An exposed β-strand edge beside a hydrophobic surface poses two chemical problems for a binder. The backbone needs well-aligned hydrogen-bond partners, while the nonpolar side chains need cover that fits without stranding nearby charges. The target here is a DNA-binding transcriptional regulator of the LysR family from Granulicella arctica, possibly a single domain of it.

Target sequence: MPLLASFMDRFPKVDVVLDLKDFANLSTHDWDVQLAAGILADSSHVARRITQISLRLYASAKYISRRGAPETFADLGQHDIVDKHWVNGISPWLDEAGTQQIAIKPRLVVNDMIAIVHAVREGAGIGWVPTLLAQQTYEADRLVTVLPYLKPAPIPVYAIFPRRRTASPKVRVFVDFLAEAFAARKLTHGRQE

Starting minibinder: SPLFVIPKLLPEDDDATEEEILDFAMDQLRDFAKEAEAKGLELSVAYVFAKPLISFYEKKKAQ

Predicted starting complex, target first:
Amino acid sequence: MPLLASFMDRFPKVDVVLDLKDFANLSTHDWDVQLAAGILADSSHVARRITQISLRLYASAKYISRRGAPETFADLGQHDIVDKHWVNGISPWLDEAGTQQIAIKPRLVVNDMIAIVHAVREGAGIGWVPTLLAQQTYEADRLVTVLPYLKPAPIPVYAIFPRRRTASPKVRVFVDFLAEAFAARKLTHGRQE
Amino acid sequence: SPLFVIPKLLPEDDDATEEEILDFAMDQLRDFAKEAEAKGLELSVAYVFAKPLISFYEKKKAQ
């Protein structure tokens, strides 16, 4: 875990995240295995599901201190929502029964998940955060679960490799290790249902 | 979207042992983690996955 002091000196820029994604996209022939989250459509690659990411609604203690915590789904209309564009238009925003996708009116729209996490930590509002990221927060920056009964479907995480590498023992050894590590560890984002 | 990329596991030589394959992959994850720390990306899913993978391997290897 990074120290709070080092975190306060750094503002992660969306540019840095885009540089990593751009490098990965530009260097598709230079990698053996990629770990990726979300729905995949590329038939030139093989994907093996190895884990998942659970999303929960969070706000910072600072936001809660200022605005209170919503007690019901309807209370969200009185709160500041931080959102982003979701992959393939598939949003974690569901009706209260958890069955139908709904539109919500966000106060702030950001570009990616890291930006949601930073905005929520700064007290800009309530947003969907991976549980595993929320657990990396401490003290005054701690994220608090909001409306914890809202549990959208988890985001699958895949090990991806080129189809030509399907017979590679090296790819199989590493992908099997990934699957074993995540199965044995039980990622914390799934423990708090 | 990509979380992290392992550009190469080892040369195409079939002689590498499972331990050698994983040691090489872990070195790449360690390099990735160091770069993420230098850039302030510790609150990324990629970083949060990479660090426990390294730790899991080290623990398993010590057994």
């Amino acid at each position: 875990m990074p120290l709070l002091a080092s975190f306060m000196d750094r503002f992660p820029k969306v540019d840095v995240v885009l540089d990593l994604k751009d490098f990965a996209n530009l260097s598709t022939h230079d990698w053996d295995v990629q770990l990726a989250a979300g729905i995949l459509a590329d038939s030139s690659h093989v994907a093996r599901r190895i884990t998942q990411i659970s999303l929960r609604l969070y706000a910072s203690a600072k936001y809660i201190s200022r605005r209170g915590a919503p007690e019901t789904f309807a209370d969200l209309g009185q709160h500041d929502i931080v959102d982003k564009h979701w992959v393939n238009g598939i949003s974690p925003w569901l009706d209260e029964a958890g069955t139908q996708q709904i539109a919500i009116k966000p106060r702030l729209v950001v570009n990616d998940m890291i930006a949601i996490v930073h905005a929520v930590r700064e007290g800009a509002g309530i947003g969907w955060v991976p549980t595993l990221l929320a657990q990396q927060t401490y003290e005054a920056d701690r994220l608090v679960t909001v409306l914890p009964y809202l549990k959208p479907a988890p985001i699958p995480v895949y090990a991806i490799f080129p189809r030509r590498r399907t017979a590679s023992p090296k790819v199989r050894v590493f992908v099997d290790f990934l699957a074993e590590a995540f199965a044995a560890r039980k990622l914390t984002h799934g423990r708090q249902e | 979207s990509p979380l992290f990329v392992i550009p190469k596991l080892l040369p195409e030589d079939d002689d590498a042992t499972e331990e050698e394959i994983l040691d090489f992959a872990m070195d790449q994850l360690r390099d990735f983690a160091k770069e993420a720390e230098a850039k302030g990306l510790e609150l990324s899913v990629a970083y949060v996955f990479a660090k426990p993978l390294i730790s899991f391997y080290e623990k398993k290897k010590a057994q």

The structures and outcomes that follow all come from computation, with no assay behind them.

The 63-residue binder begins with a strand that pairs with the target's backbone between D32 and A37. Its first helix lies against the target's V173, F174 and F177, and its second runs from the target's L132 and L133 toward F177 and F182. Every swap is in the binder, and each mutant is built from and compared with the running best, initially the starting design.

The first mutant, E to A at position 12 and D to N at position 15, scores above the starting design. The binder's E12 gives up a salt bridge with the target's R165, and the alanine only grazes the target's K170. Position 15, in the same loop, has no lasting contact either way. Two negative charges are gone, but these contacts do not explain the gain. Both swaps enter the running best.

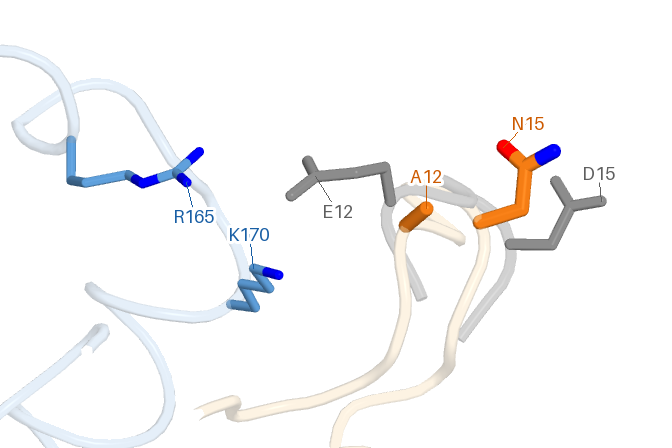
E to A at position 12 and D to N at position 15 are shown with the target's R165 and K170, with old side chains gray, new ones orange and target residues blue. Dashes in these pictures mark polar contacts in a single prediction; the discussion ignores those that don't recur across predictions.

With F to Y at position 4 and Y to F at position 57, the mutant scores far below the running best. The binder's F4 had paired with and leaned on the target's L35, while Y57 in the second helix covered the target's F177. The mutant cannot be placed reliably, so there are no new contacts to read. Burying a hydroxyl on the strand could be costly, but the two swaps cannot be separated.

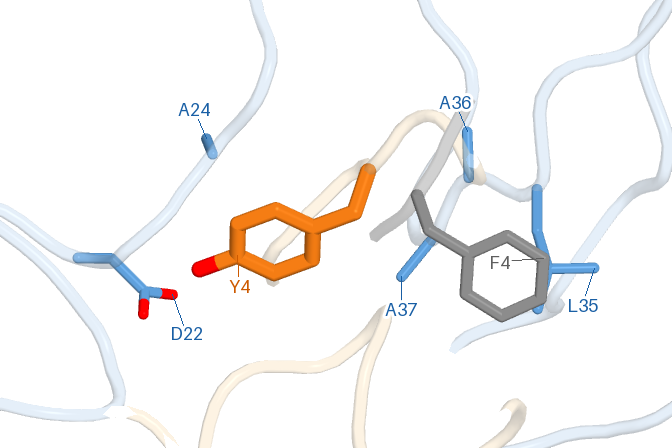
F to Y at position 4 is laid onto the earlier pose, with the target's L35, A36 and A37.

Next, L to F at position 10 and S to R at position 44 give a mutant that underperforms in silico. The binder's loop residue 10 trades a backbone hydrogen bond to the target's K170 for one to D32, and its ring reaches the target's V171 and F174. Residue 44 leaves the target's I114 for L133. The pose shifts, and the binder's S1 loses its pairing with the target's A37 while I6 leaves the target's F174. Those losses may outweigh the new contacts.

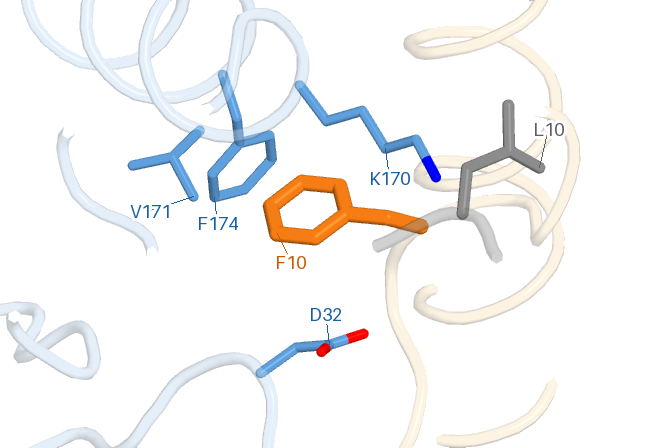
L to F at position 10 appears with the target's D32, K170, V171 and F174.

Combining K to R at position 39 with L to Y at position 43 yields a mutant predicted to bind more weakly. At the end of the binder's first helix, R39 lets go of the target's F23. In the following loop, Y43 keeps the leucine's contacts and adds the target's H118 and a hydrogen bond to R121. However, the binder's I6 loses its backbone pairing with the target's D32 and V33, which plausibly costs more than the tyrosine earns.

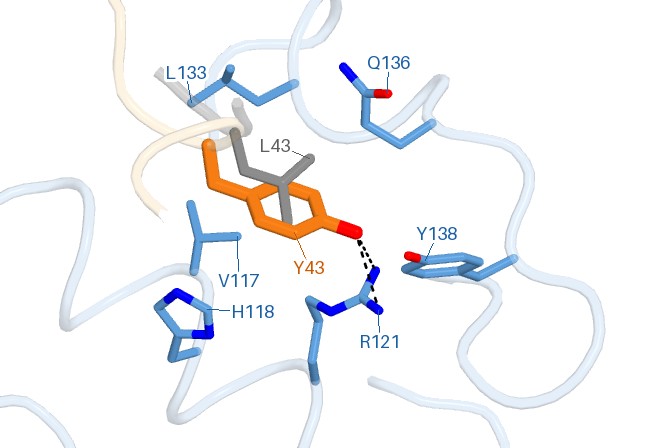
L to Y at position 43 is drawn with the target's V117, H118, R121 and Q136.

A mutant carrying P to M at position 2, F to A at position 56 and Y to N at position 57 underperforms badly in silico. Previously, the binder's P2 touched the target's Q34, and both aromatic rings lay over the target's F177, with F56 also reaching E180, A181 and A184. No trustworthy binding geometry emerges. Stripping two rings from a hydrophobic patch is a likely cause, though the methionine could contribute.

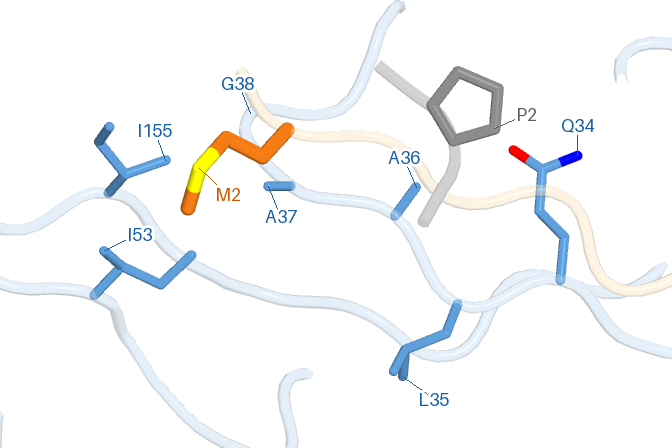
P to M at position 2 is overlaid on the earlier pose, with the target's Q34, A36 and A37.

Swapping S to A at position 1 and E to L at position 35 puts the score below the running best. The binder's first residue still pairs with the target's A37, and residue 35 in the first helix still touches the target's F23. Elsewhere, the binder's P7 and L9 lose contact with the target's D32. The far end of the strand seems to loosen, although the local contacts do not say why.

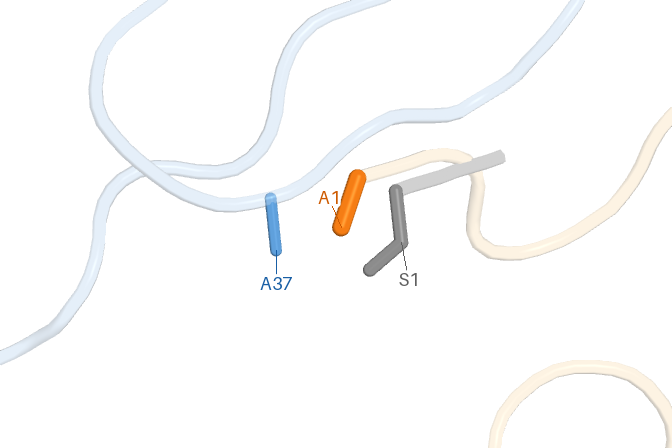
S to A at position 1 is shown with the target's A37.

With K to I at position 8 and F to Y at position 32, the mutant outperforms the running best in silico. The binder's K8 had only skimmed the target's D32, whereas I8 forms backbone hydrogen bonds with the target's D32 and V33 and rests against F174. In the first helix, residue 32 moves from the target's F23 to L26.

The pose shifts too. The binder's L3 now pairs with the target's A37 instead of L35 and reaches I53 and M113, so the strand has apparently slid by two residues. Isoleucine favors strands and suits an aromatic neighbor, which may stabilize this register, though the tyrosine could share the credit. Both swaps are carried forward.

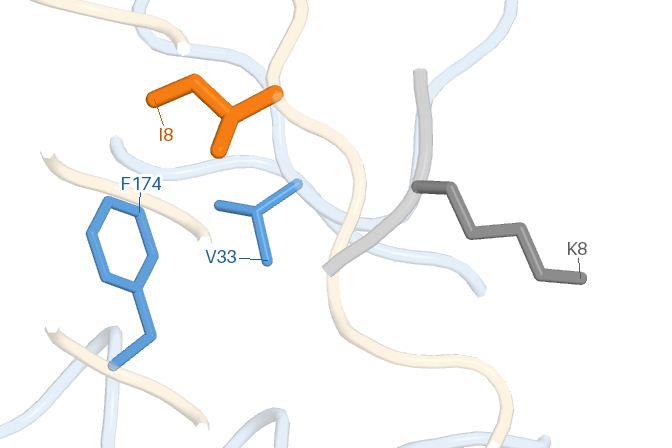
K to I at position 8 is shown with the target's V33 and F174, with the old binder laid onto the new pose.

Three swaps, I to L at position 6, L to K at position 9 and F to M at position 49, leave the score essentially unchanged. The binder's L6 keeps its backbone pairing with the target's L35 but loses the side-chain packing. K9 retains the target's D30 without W31, and M49 in the second helix retains the target's F182 without L132. Small gains elsewhere may compensate. The running best stays as it is.

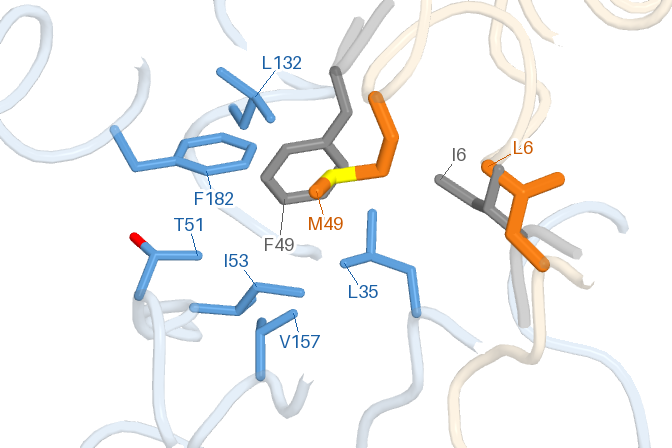
F to M at position 49 and I to L at position 6 appear with the target's L35, L132 and F182.

After L to A at position 3, P to V at position 7 and L to T at position 22, predicted binding is far weaker. The binder's A3 keeps its backbone bond to the target's A37 but no longer reaches I53, M113 or I155. V7 holds the target's W31 but loses L26 and H29. In the first helix, T22 touches only the target's F177, giving up V173 and F174. Hydrophobic coverage shrinks at all three positions, and any of them could matter.

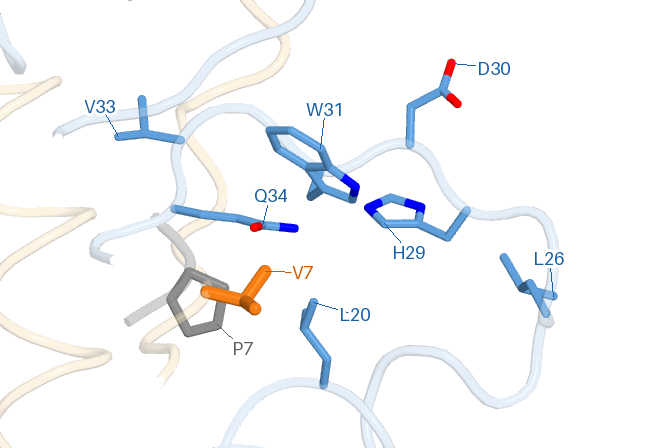
P to V at position 7 is drawn with the target's L26, H29 and W31.

The mutant with S to Q at position 1 and P to S at position 11 scores far below the running best. The binder's first residue only brushes the target before and after, and S11 preserves the backbone hydrogen bond to the target's K170. The contacts do not account for so large a drop. One possibility is that proline's rigid ring had been holding the loop in shape.

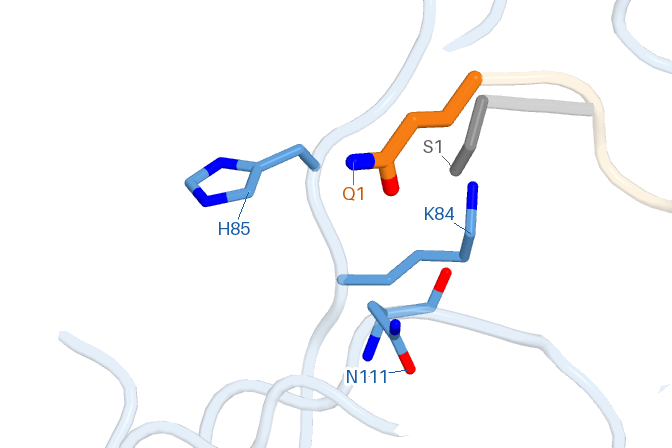
S to Q at position 1 is shown with the target's K84, H85 and N111.

Pairing L to Y at position 9 with L to V at position 22 makes the mutant underperform by a wide margin in silico. The binder's Y9 touches the target's D30 and W31, just as leucine did. V22 keeps the target's F177 but loses V173 and F174, the same pattern seen with threonine. This suggests that position 22 needs leucine's reach, and β-branched residues also sit less comfortably in helices. Neither mutant tests that swap alone.

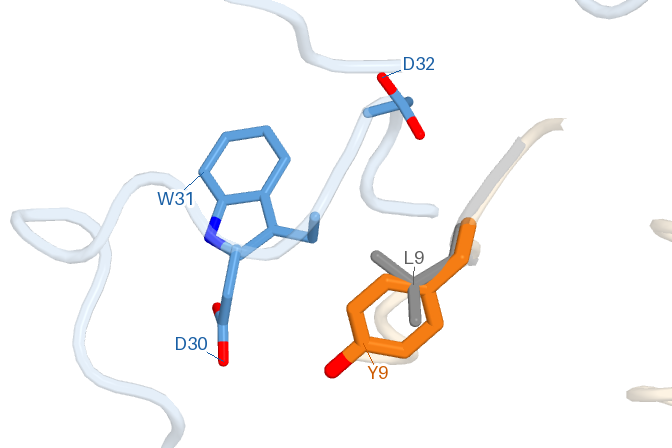
L to Y at position 9 appears with the target's D30, W31 and D32.

F to W at position 4, together with I to V at position 6, gives weaker predicted binding. The binder's W4 stays paired with the target's A37 and gains L35 and I53, but the binder's L3 loses that same I53. V6 keeps its backbone bond to the target's L35 without packing against it. The larger ring may simply displace its neighbor, while valine offers less cover.

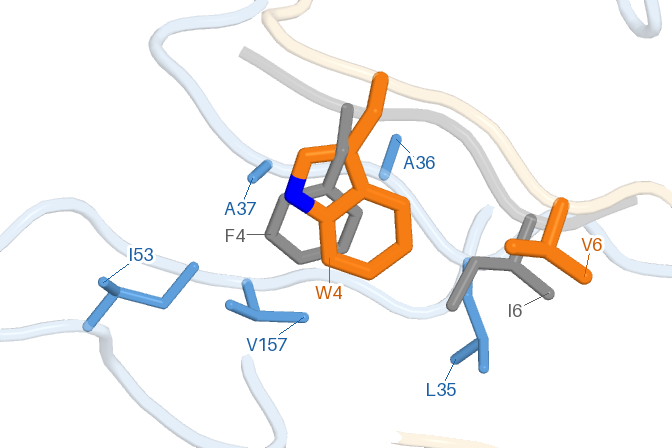
F to W at position 4 and I to V at position 6 are drawn with the target's L35, A37, I53 and V157.

A mutant with P to N at position 2 and F to Y at position 56 scores below the running best. The binder's residue 2 remains only loosely associated with the target around A37 and G38. Y56 keeps all of the phenylalanine's partners and adds the target's R185. The contacts offer no clear explanation, and touching more residues evidently need not improve a design.

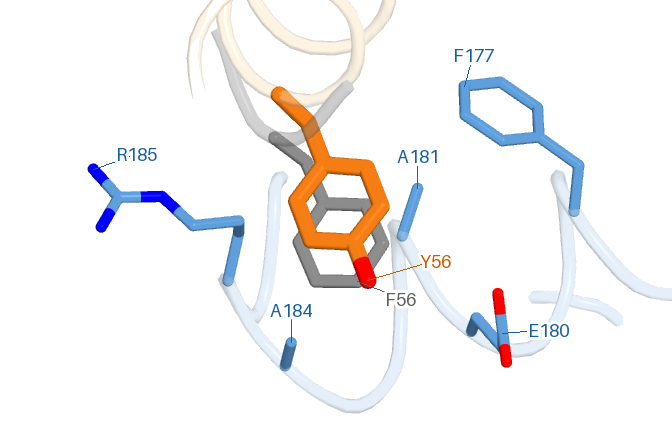
F to Y at position 56 is shown with the target's F177, E180, A181, A184 and R185.

Changing L to I at position 53 and F to M at position 56 produces a mutant that underperforms in silico. The binder's I53 still meets the target's L178 and F182. M56 keeps the target's A181 and gains R185, but leaves F177, E180 and A184. A flexible methionine probably covers this helical face less well than a flat ring, though isoleucine might also strain the binder's helix.

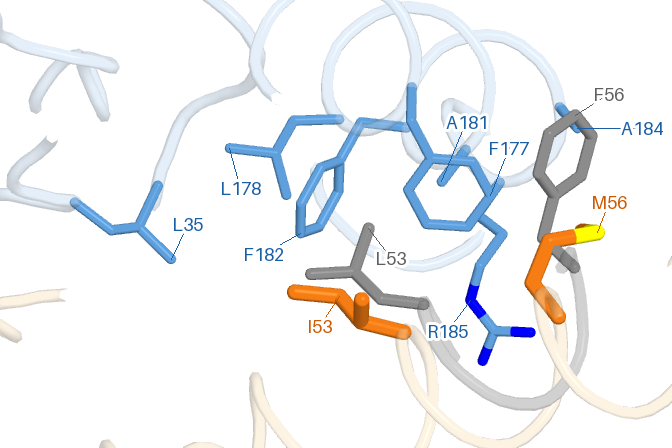
F to M at position 56 and L to I at position 53 appear with the target's F177, L178, A181, F182 and R185.

With P to Y at position 2 and L to K at position 9, the mutant is predicted to bind more weakly. The binder's Y2 settles against the target's A36, A37, G38, L40 and I160, while K9 again loses the target's W31. Meanwhile, the binder's L3 and F4 lose the target's I53 and V157, respectively. Since K9 also appeared in a neutral mutant, suspicion leans toward the tyrosine pulling the strand out of place.

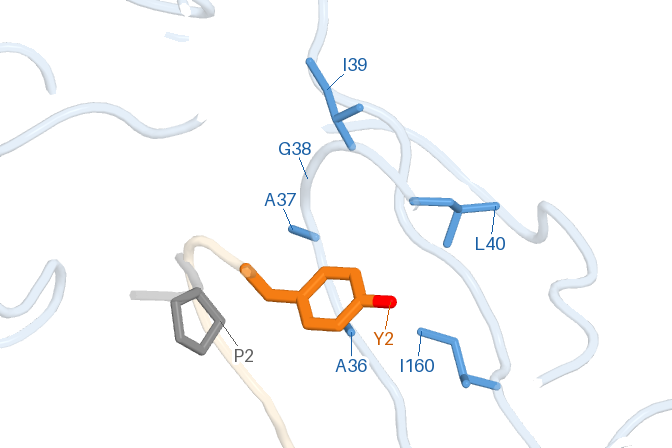
P to Y at position 2 is drawn with the target's A36, A37, G38, L40 and I160.

The combination of F to N at position 4 and I to V at position 6 scores below the running best. The binder's N4 makes only glancing contacts, without the backbone bond to the target's A37 or the packing against V157. Its neighbor L3 loses the target's A37, I53 and M113. A small polar side chain seems a poor anchor here, but V6, which again gives up packing on the target's L35, may contribute as it may have alongside tryptophan.

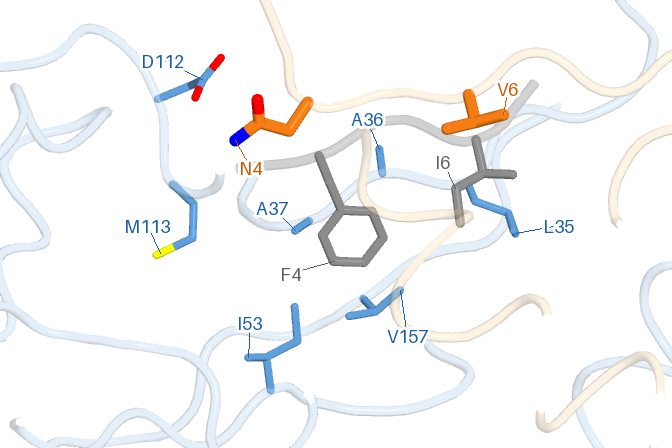
F to N at position 4 and I to V at position 6 are shown with the target's L35, A36, A37 and V157.

A mutant with L to D at position 43, V to P at position 48 and P to Y at position 52 is predicted to bind more tightly. The binder's L43 had merely rested against the target's R121, whereas D43 forms a salt bridge with it and also touches V117 and H118. P48 keeps valine's contacts with the target's L132 and L133. Y52 leaves the target's R185, hydrogen-bonds to the backbone of A181 and lies against F182 and L187.

Charge pairing and added aromatic cover are both plausible benefits, and a proline may be easier to accommodate nearer the start of the helix. None is tested alone, and all three swaps join the running best.

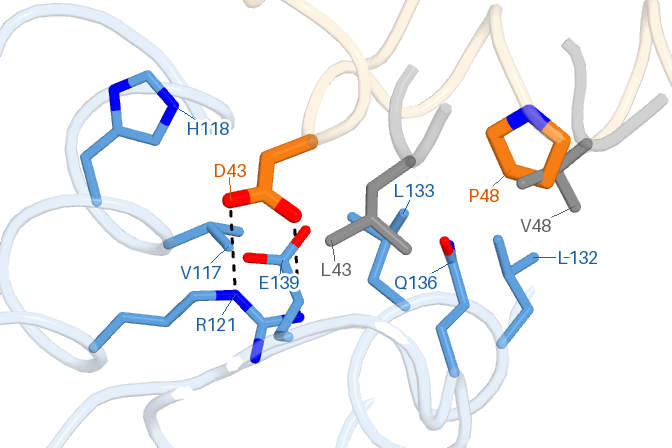
L to D at position 43 and V to P at position 48 appear with the target's V117, H118, R121, L132 and L133.

With L to R at position 9, D to E at position 14 and F to L at position 49, the mutant scores about level with the running best. The binder's R9 keeps the target's D30 but loses W31, and E14 gains a salt bridge with the target's K170. L49 retains only the target's F182 from a broad pocket that includes L35, I53 and V157. The new charge pair may offset the lost packing. These swaps are not kept.

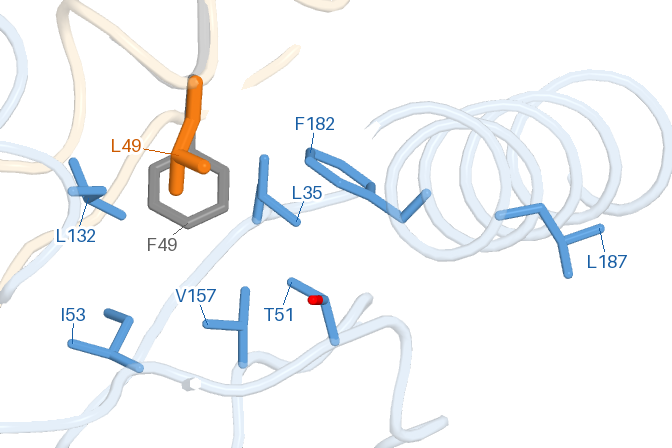
F to L at position 49 is drawn with the target's L35, T51, I53, L132, V157, F182 and L187.

The best design overall therefore carries A12, N15, I8, Y32, D43, P48 and Y52. It scores far above the starting design, and its predicted interface is confident.

Final sequence: SPLFVIPILLPADDNATEEEILDFAMDQLRDYAKEAEAKGLEDSVAYPFAKYLISFYEKKKAQ

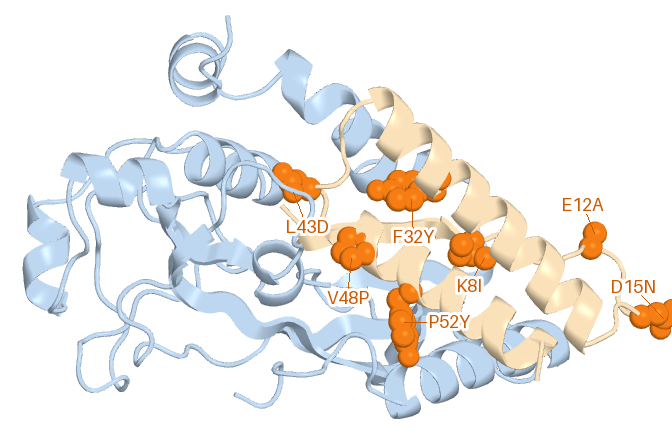
The final complex shows the target in pale blue and the binder in pale orange, with side chains that differ from the start as orange spheres.

For this target, the predictions favor a binder strand paired along the target's D32 to A37, with hydrophobic side chains anchoring both ends. The binder's L3 and F4 cover the target's I53, M113 and V157, while I8 meets the target's F174. They also favor leucine at binder position 22, long enough to span the target's V173, F174 and F177.

On the binder's second helix, the favored arrangement has F49 and L53 against the target's F182, a tyrosine at 52 bonding to the target's A181 backbone, and aromatic rings at 56 and 57 over the target's F177. An acidic residue at binder position 43 complements the target's R121. Positions 9 and 49 appear to allow some variation, with basic residues at 9 and methionine or leucine at 49 occurring in neutral mutants.

The predictions disfavor mutants that shorten binder residues 3 or 22, replace F4 or F56, remove P11, or add bulk that unsettles the strand. Because the swaps came in groups, each of these preferences is an inference, but together they favor preserving backbone pairing and hydrophobic cover before adding contacts at the rim.